Nanobody Design Against Thioredoxin

A tryptophan, sitting just ahead of the redox-active cysteine pair, is the most distinctive residue of this site on thioredoxin. The binder is a 121-residue nanobody, and each variant is made from and compared with the template, the best design so far. All structures and binding outcomes here are computed, not measured.

Target sequence: MENLQAILQSATPVLIDCFATWCGPCKMVPPILKEVKDKFGESLRIIKIDIDRNQQLSAQWQISSVPTLLLFREGRLLWRQSGVVPAHQLIPLLQQQLS

Starting nanobody: QWQLVESGGGLVQAGGSLRLSCTASGFTLGIVMMGWYRQTAGNEREWVALIDSDGRANYADSVKGRFTISRDNAKNTVYLQMNSLKPEDTAVYYCTAIVDDIPRGYLRRYWGQGTPVTVSS

Here is the predicted structure of the unmutated complex.
């Protein structure tokens, strides 16, 4: 797996899907992210992070609820939101943050 | 204010048994799962067992057949019966409650303070 810190520092924005295997609502997020990836193509990178397998990182990001989406660019957190966000709401939000 | 109150930890010889309990109180939203994780020094917390409100239990492979989780929904209490204990079961055992925040559309996880279990050889 590519080094996460290098990915977060890159010029390409990164959308992080923080999830847990015990989280029912988290299962609704992958189809939404497919729609997002179809819209953004190579201009947005999407990565999933299991909070139980990445506990130090989850603590650094203060992830206490799932699902949680984080948007990074050039190492900076631009936006975060907990809960399931439908694609029709999420895509315009991301376009605004990246404009 | 919410609380997760744990009890039942201690020192036991290998082959022995312990029963942990954890009572949740003060939660204004529904608890959809309760259970246990454990942690050894220098390591991340390891899943042990989770049980939902319907009584469906899931276990880590390392404890299947030896540990049993159960739930008393009327008391918001979970129990972990730990049988055939081994030295590698030595850890701080943390109760967890997973709450459905219906207005916000996400699950939130809360932790107890932990109860030490030591299994001597």
């Amino acid at each position: 797996m590519e080094n996460l810190q290098a990915i977060l520092q890159s010029a390409t924005p990164v959308l992080i899907d923080c999830f847990a295997t015990w989280c029912g609502p988290c299962k609704m997020v992958p189809p939404i992210l497919k729609e997002v990836k179809d819209k953004f193509g190579e201009s947005l990178r999407i990565i999933k992070i299991d909070i139980d397998r990445n506990q130090q990182l989850s603590a650094q990001w203060q992830i206490s609820s799932v699902p949680t989406l984080l948007l990074f660019r050039e190492g900076r957190l631009l936006w975060r939101q907990s809960g399931v966000v439908p694609a029709h709401q999420l895509i315009p939000l991301l376009q605004q943050q990246l404009s | 204010q919410w609380q997760l109150v744990e009890s039942g930890g201690g020192l036991v010889q290998a082959g022995g048994s312990l029963r942990l309990s954890c009572t949740a109180s003060g939660f204004t939203l529904g608890i959809v799962m309760m259970g246990w994780y454990r942690q050894t020094a220098g390591n991340e917390r390891e899943w042990v067992a989770l049980i939902d409100s319907d009584g469906r239990a899931n276990y880590a492979d390392s404890v299947k057949g030896r540990f049993t989780i159960s739930r008393d929904n009327a008391k918001n209490t979970v129990y972990l019966q730990m049988n055939s204990l081994k030295p590698e079961d030595t850890a701080v055992y943390y109760c967890t409650a997973i709450v459905d925040d219906i207005p916000r559309g996400y699950l939130r996880r809360y932790w107890g303070q932990g109860t030490p279990v030591t299994v001597s050889s």

Numbering runs sequentially along each chain rather than following an antibody scheme. At the start, binder Leu50 in CDR2 and Ile98, Leu107 and Arg109 in CDR3 surround that tryptophan, target Trp22. From the nanobody's framework, Tyr37 hydrogen-bonds to target Trp22 and Asp52, while Glu44 and Arg45 meet the target helix around Gln55.

1. R109K alters a CDR3 arginine that rests on target Trp22, forms a salt bridge with Asp52 and shares a backbone hydrogen bond with Ser64. Predicted binding is greatly reduced, and the variant has no reliable pose. Lysine keeps the positive charge, so the likely loss is arginine's flat guanidinium group, which can lie against a ring while pairing with a carboxylate.

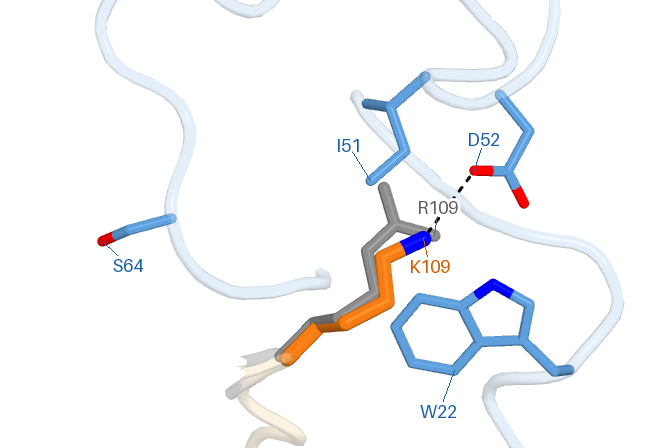
R109K, with the old side chain in gray, the new one in orange, and target Trp22, Ile51, Asp52 and Ser64 in blue. Here and below, any dashes link polar atoms that lie close in one sampled model; only those that persist from model to model count as bonds in the text.

2. Y106K and L107R accompany R109K. Binder Tyr106 lies against target Ser65, Ser82 and Gly83, while binder Leu107 covers target Trp22, Cys23 and Pro25 and pairs its backbone with Val66. The variant ranks lower and cannot be placed with confidence. Losing the arginine probably contributes, though why the drop is smaller than for R109K alone is unexplained.

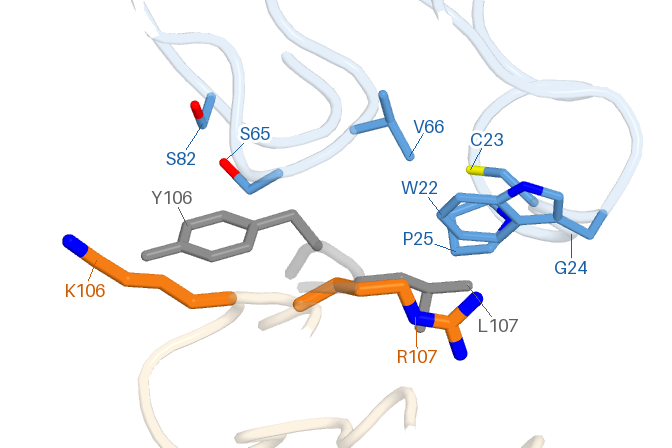
L107R and Y106K, laid onto the template's pose, near target Trp22, Pro25, Ser65 and Ser82.

3. I102P, L107Q and R109P replace an isoleucine with no stable target contact and two residues that lean on target Trp22. The calculation strongly disfavors the set, and no dependable pose emerges. Proline can supply neither a salt bridge nor a backbone NH, making R109P a plausible cause, although the swaps are not separated.

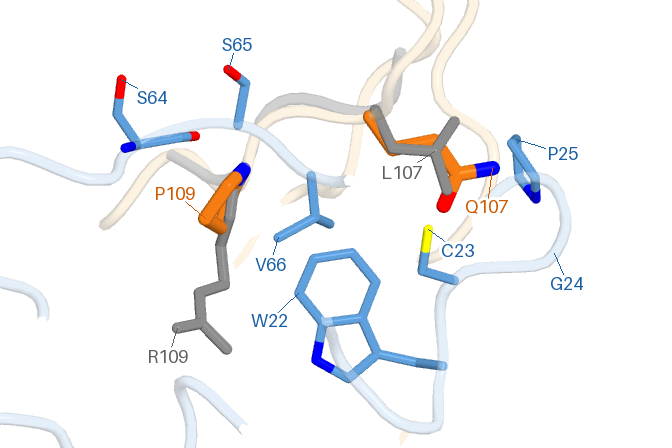
L107Q and R109P, laid onto the template's pose, beside target Trp22, Pro25, Ser64 and Val66.

4. I102P, L107M and R108K change the same isoleucine and leucine, plus an arginine that hydrogen-bonds to target Ser64. Predicted binding is greatly improved, and this becomes the template. In the binder, Met107 keeps the leucine's contacts, Lys108 rests against target Ser64, and Pro102 has no lasting contact. Binder Gly105 gains a backbone hydrogen bond with target Val84. Proline may steady the loop and methionine may fit more closely, but no single swap can take the credit.

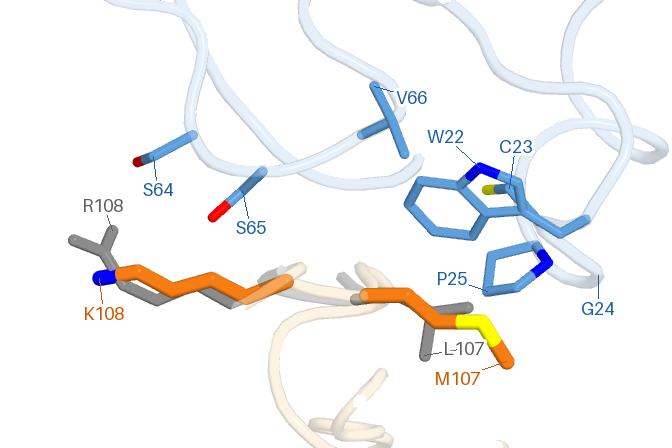
L107M and R108K with target Trp22, Cys23, Pro25, Ser64 and Val66.

5. K108H exchanges the lysine lying against target Ser64 for histidine. This swap ranks lower. The histidine keeps that contact and adds a hydrogen bond to target Ser65, so the contacts do not explain the decline. Lysine's charge or flexibility may be worth more here than an extra polar bond.

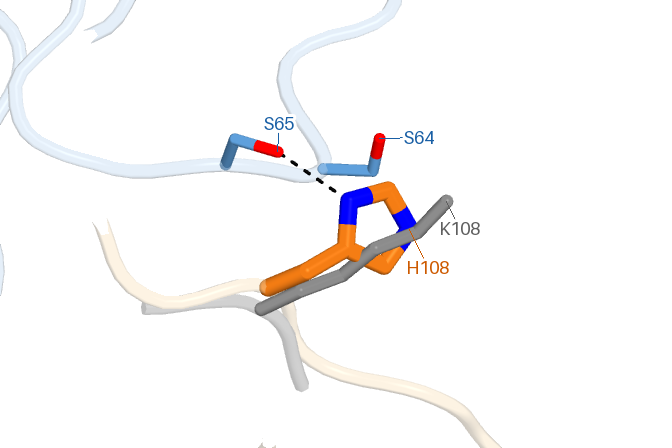
K108H next to target Ser64 and Ser65.

6. R104K, G105E and R109G alter an arginine that grazes target Ser82 through Val84, the glycine bonded to Val84, and the arginine paired with Asp52. Predicted binding is sharply reduced, leaving no trustworthy pose. Glycine at 109 cannot form the salt bridge, and glutamate at 105 may also crowd the loop's approach to the target.

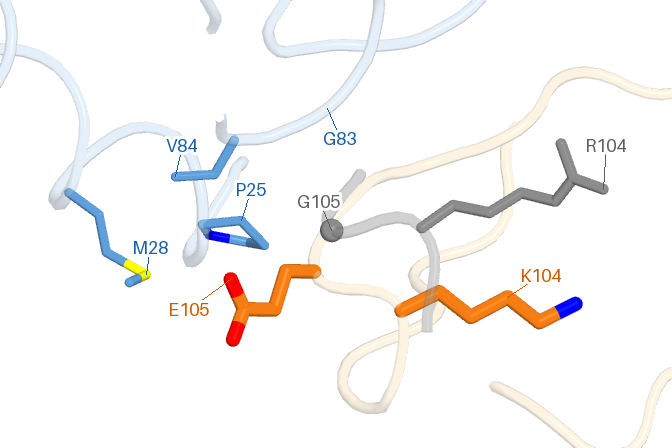
G105E and R104K near target Pro25, Met28, Gly83 and Val84.

7. G30R and Y106S change a CDR1 glycine without steady contacts and the tyrosine on target Ser65, Ser82 and Gly83. The calculation favors the pair, which is carried forward as the template. Binder Arg30 finds no stable partner and Ser106 only brushes the surface, but binder Arg104 gains a backbone hydrogen bond with target Val84. The loop may settle differently, though either swap could be responsible for the gain.

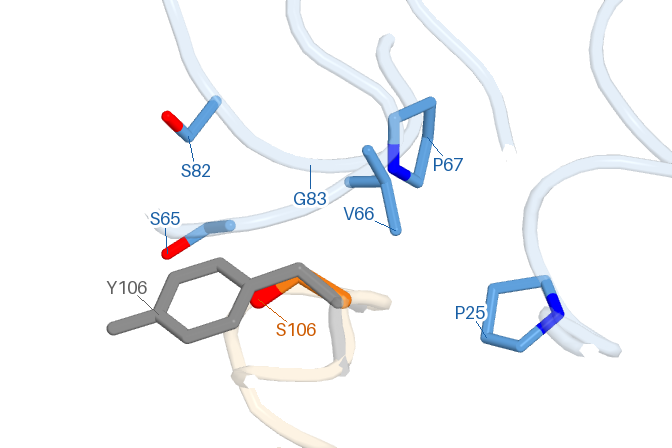
Y106S among target Pro25, Ser65, Val66, Pro67, Ser82 and Gly83.

8. I98E, G105L and R109I replace the isoleucine on target Trp22, the glycine bonded to Val84, and the arginine spanning Trp22 and Asp52. The variant ranks far lower. It adopts a different pose, with the leucine on target Leu4, the new isoleucine on Pro30 and Lys48, and the glutamate skimming Phe19 and Lys48. Together, the swaps probably remove too much of the fit to the original site.

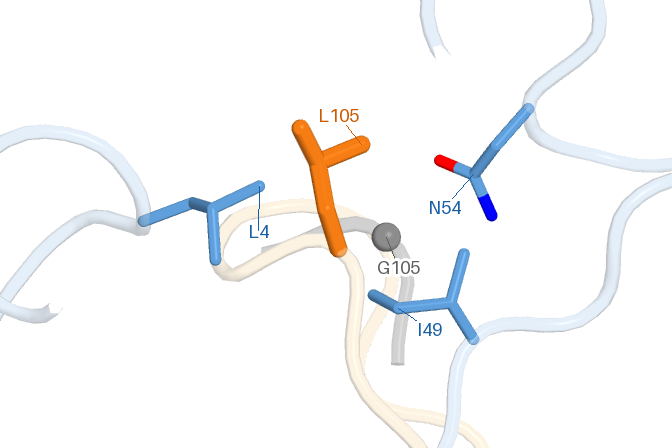
G105L with target Leu4, Ile49 and Asn54, the template being laid onto the variant's pose.

9. M33H changes a CDR1 methionine that only grazes target Trp22. Predicted binding is improved, and the swap joins the template. Binder His33 presses against the tryptophan and hydrogen-bonds to its backbone. The gain belongs to this swap alone, probably because histidine offers a ring for packing and a polar nitrogen in one side chain.

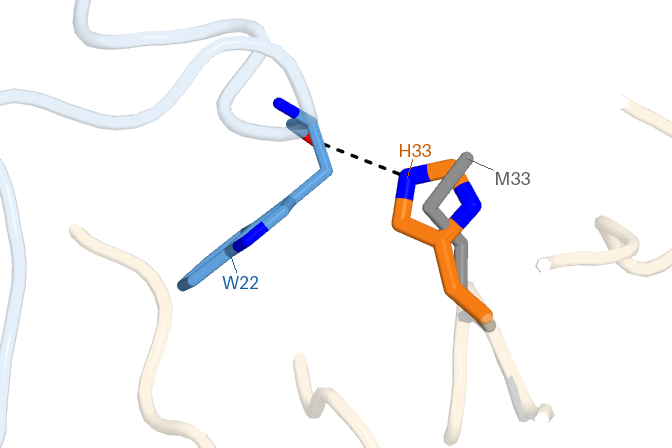
M33H beside target Trp22.

10. R104T, S106T and R109S alter an arginine whose backbone bonds to target Val84, a lightly engaged serine, and the partner of target Asp52. They are strongly disfavored by the calculation. Binder Thr106 meets target Val66 and Ser82, and binder Ser109 still touches target Trp22, but the salt bridge disappears. So do the backbone bonds to target Val84 and binder Tyr37's bond to the tryptophan. The added packing apparently cannot offset these losses.

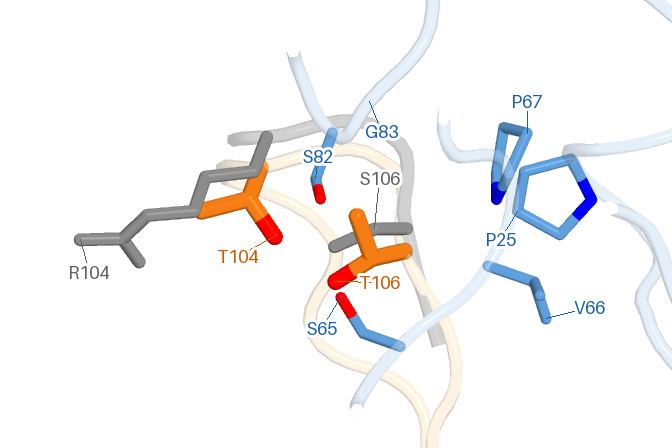
S106T and R104T near target Ser65, Val66, Ser82 and Gly83.

11. H33F, L50N and R104Q replace two residues lying against target Trp22 and the arginine bonded to Val84. The result ranks far below the template. In the binder, Phe33 and Gln104 make only glancing contact, Asn50 has no steady partner, and Tyr37 loses its bond to target Trp22 and its packing on Asp52. A looser enclosure around the tryptophan is a likely contributor.

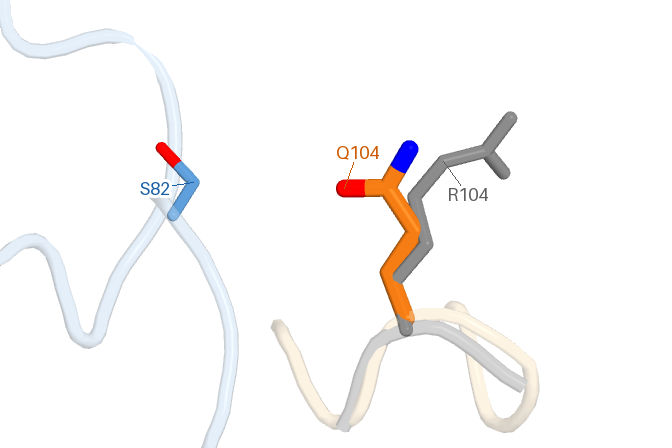
R104Q alongside target Ser82.

12. R104E and S106G change the arginine bonded to target Val84 and the serine that skims the surface around target Val66. Predicted binding is reduced. The glutamate lies against target Ser82 and pairs its backbone with Gly83 instead, while binder Gly105 loses its bond to target Val84. The new glycine makes only light contact. The shifted backbone pairing may suit the site less well.

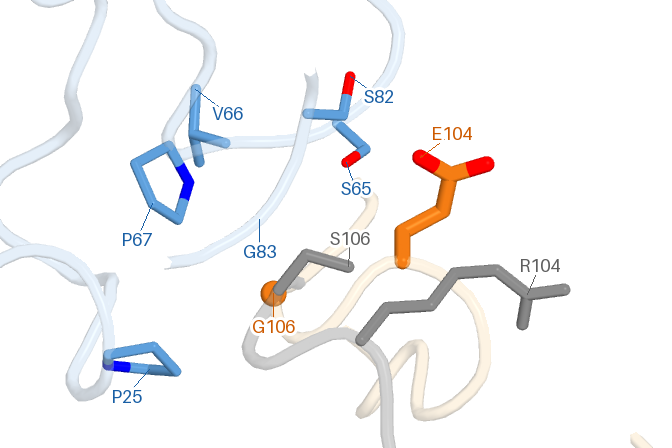
R104E and S106G with target Pro25, Val66, Ser82 and Gly83.

13. H33G and K108L replace the histidine on target Trp22 and the lysine on target Ser64. The calculation disfavors this pair. In the binder, Gly33 has no stable contact, Leu108 hardly reaches the target, Tyr37 loses its bond to the tryptophan, and Leu50 no longer rests on it. The histidine may help hold its neighbors in place, although its removal is not tested alone.

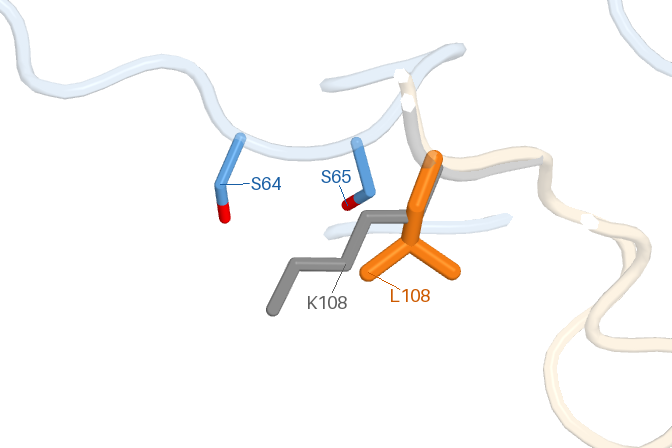
K108L near target Ser64 and Ser65.

14. S106Y, M107F and R109W put aromatic rings in place of the lightly engaged serine, the methionine over target Trp22, Cys23 and Pro25, and the arginine paired with Asp52. Predicted binding is greatly reduced, and the pose is uncertain. Tryptophan cannot reproduce the salt bridge, and the combined bulk may add strain.

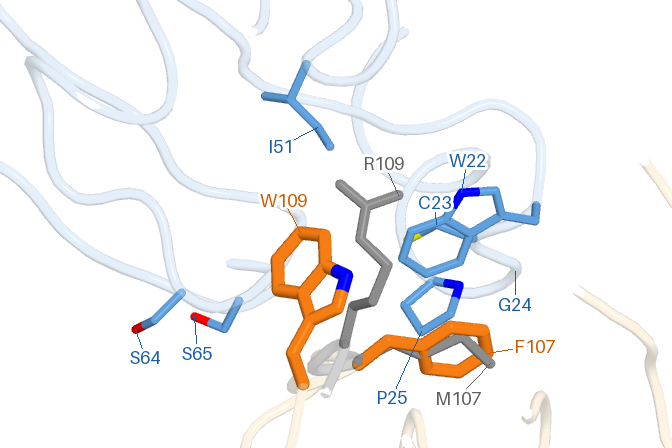
M107F and R109W among target Trp22, Cys23, Pro25, Ile51 and Ser64.

15. R104G and S106F change the arginine bonded to target Val84 and the serine near target Ser65. Predicted binding is essentially unchanged, so the template stays. The glycine only brushes the target, while the phenylalanine settles against target Ser65 and Gly83. New packing may compensate for the lost backbone bond.

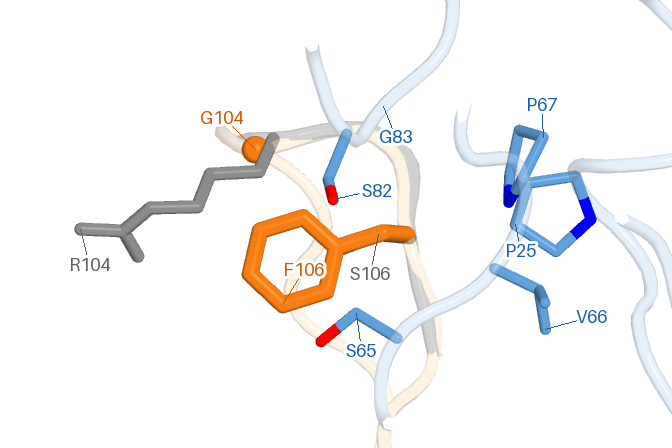
S106F and R104G beside target Pro25, Ser65, Ser82 and Gly83.

16. S106Y, M107W and K108H replace that serine, the methionine over target Trp22 and the lysine on target Ser64. This combination ranks lower. The tyrosine covers target Ser65, Ser82 and Gly83, the new tryptophan extends its packing to Gly24, and the histidine bonds to Ser65. However, binder Arg104 loses its bond to target Val84. Since K108H is disfavored alone, it may account for some of the decline.

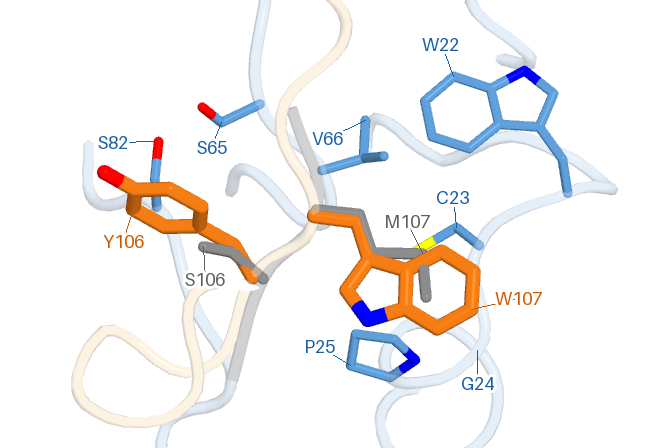
M107W and S106Y with target Trp22, Gly24, Pro25, Ser65 and Ser82.

17. I98V, M107G and R109K alter three CDR3 side chains that lie against target Trp22. The calculation heavily disfavors them and yields no convincing pose. R109K is already costly by itself in the starting design, and trimming its neighbors probably leaves the tryptophan less covered.

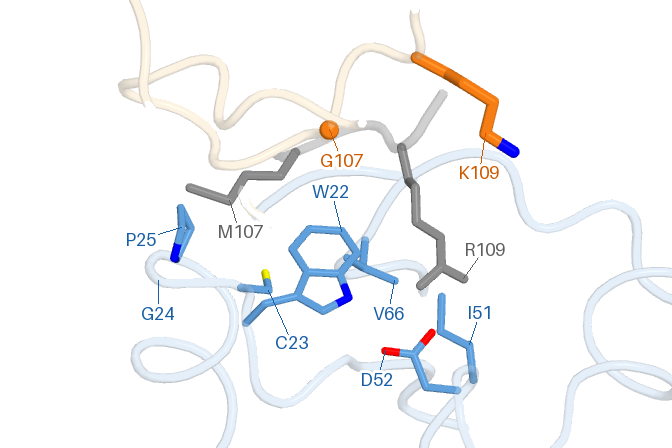
M107G and R109K near target Trp22, Cys23, Pro25 and Asp52.

18. H33I, I98W and R104H change two residues on target Trp22 and the arginine bonded to Val84. The variant ranks much lower. Binder Trp98 spreads across target Trp22, Ile51 and Ser64 through Val66, and further contacts appear at target Gln55 and Ser65. Yet binder positions 33 and 104 lose their hydrogen bonds, and binder Tyr37 loses its bonds to target Trp22 and Asp52. The bulky ring may gain surface at the expense of well-placed polar contacts.

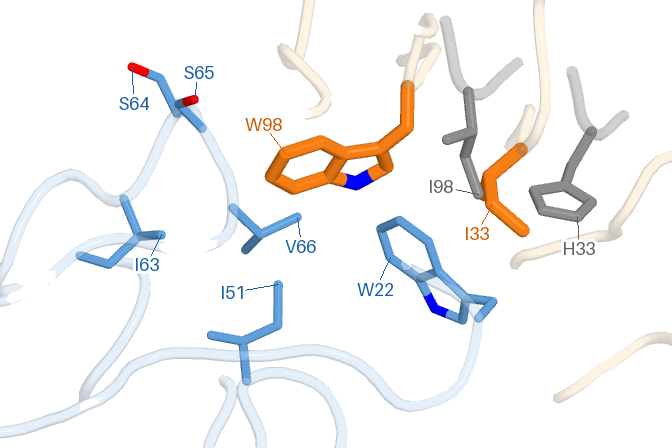
I98W and H33I among target Trp22, Ile51, Ile63, Ser64 and Val66.

19. M107Q replaces the methionine that covers target Trp22, Cys23 and Pro25 and pairs its backbone with Val66. It ranks about level with the template, which is retained. Glutamine keeps the target Pro25 and Val66 contacts and bonds to the backbone of Gly24. That bond may balance the lost packing on target Trp22 and Cys23 and the loss of binder Tyr37's bond to the tryptophan.

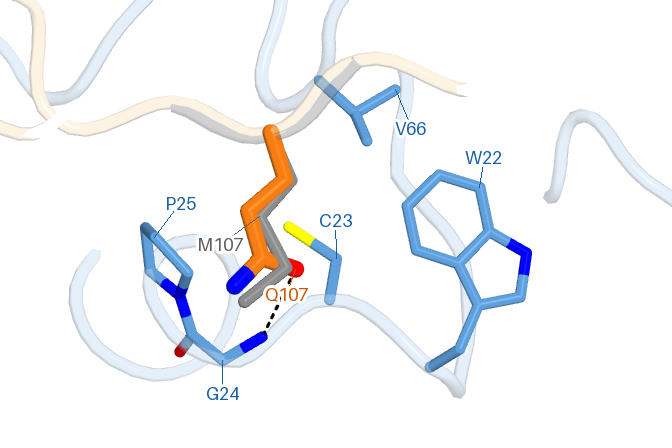
M107Q with target Trp22, Cys23, Gly24, Pro25 and Val66.

The best design overall is variant 9, which carries G30R, M33H, I102P, Y106S, L107M and R108K. Its predicted binding is greatly improved over the start, and its interface is modelled with confidence.

Final nanobody: QWQLVESGGGLVQAGGSLRLSCTASGFTLRIVHMGWYRQTAGNEREWVALIDSDGRANYADSVKGRFTISRDNAKNTVYLQMNSLKPEDTAVYYCTAIVDDPPRGSMKRYWGQGTPVTVSS

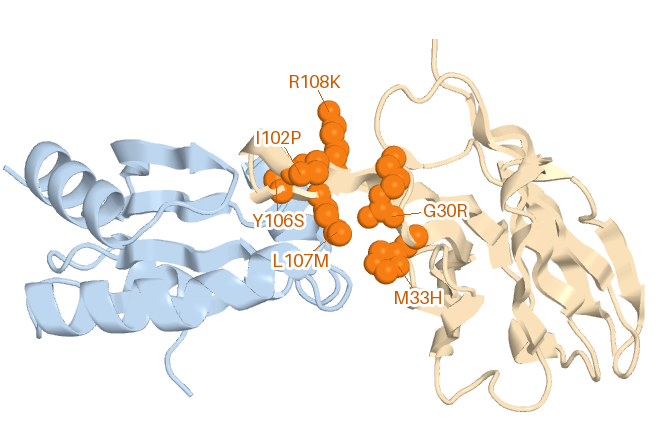
The final complex, with the target in pale blue, the binder in pale orange, and side chains that differ from the start as orange spheres.

The predictions favor a binder that encloses target Trp22 and pairs with target Asp52. Arginine at binder position 109 serves both purposes, and every variant replacing it ranks lower, even with lysine. The favored enclosure also has a hydrogen-bonding histidine at 33, tyrosine at 37, and medium-sized hydrophobic side chains at 50 and 98. A flexible, unbranched methionine or glutamine suits 107, and lysine is preferred to histidine at 108.

Around this core, binder Glu44 and Arg45 hold the helix at target Gln55, and the CDR3 backbone pairs with target Val66 through position 107 and with target Val84 through 104 and the glycine at 105. Positions 104 and 106 allow some variation, depending on the combination. The calculations argue against giving up the salt bridge, opening the enclosure around the tryptophan, or adding bulk that displaces several established hydrogen bonds.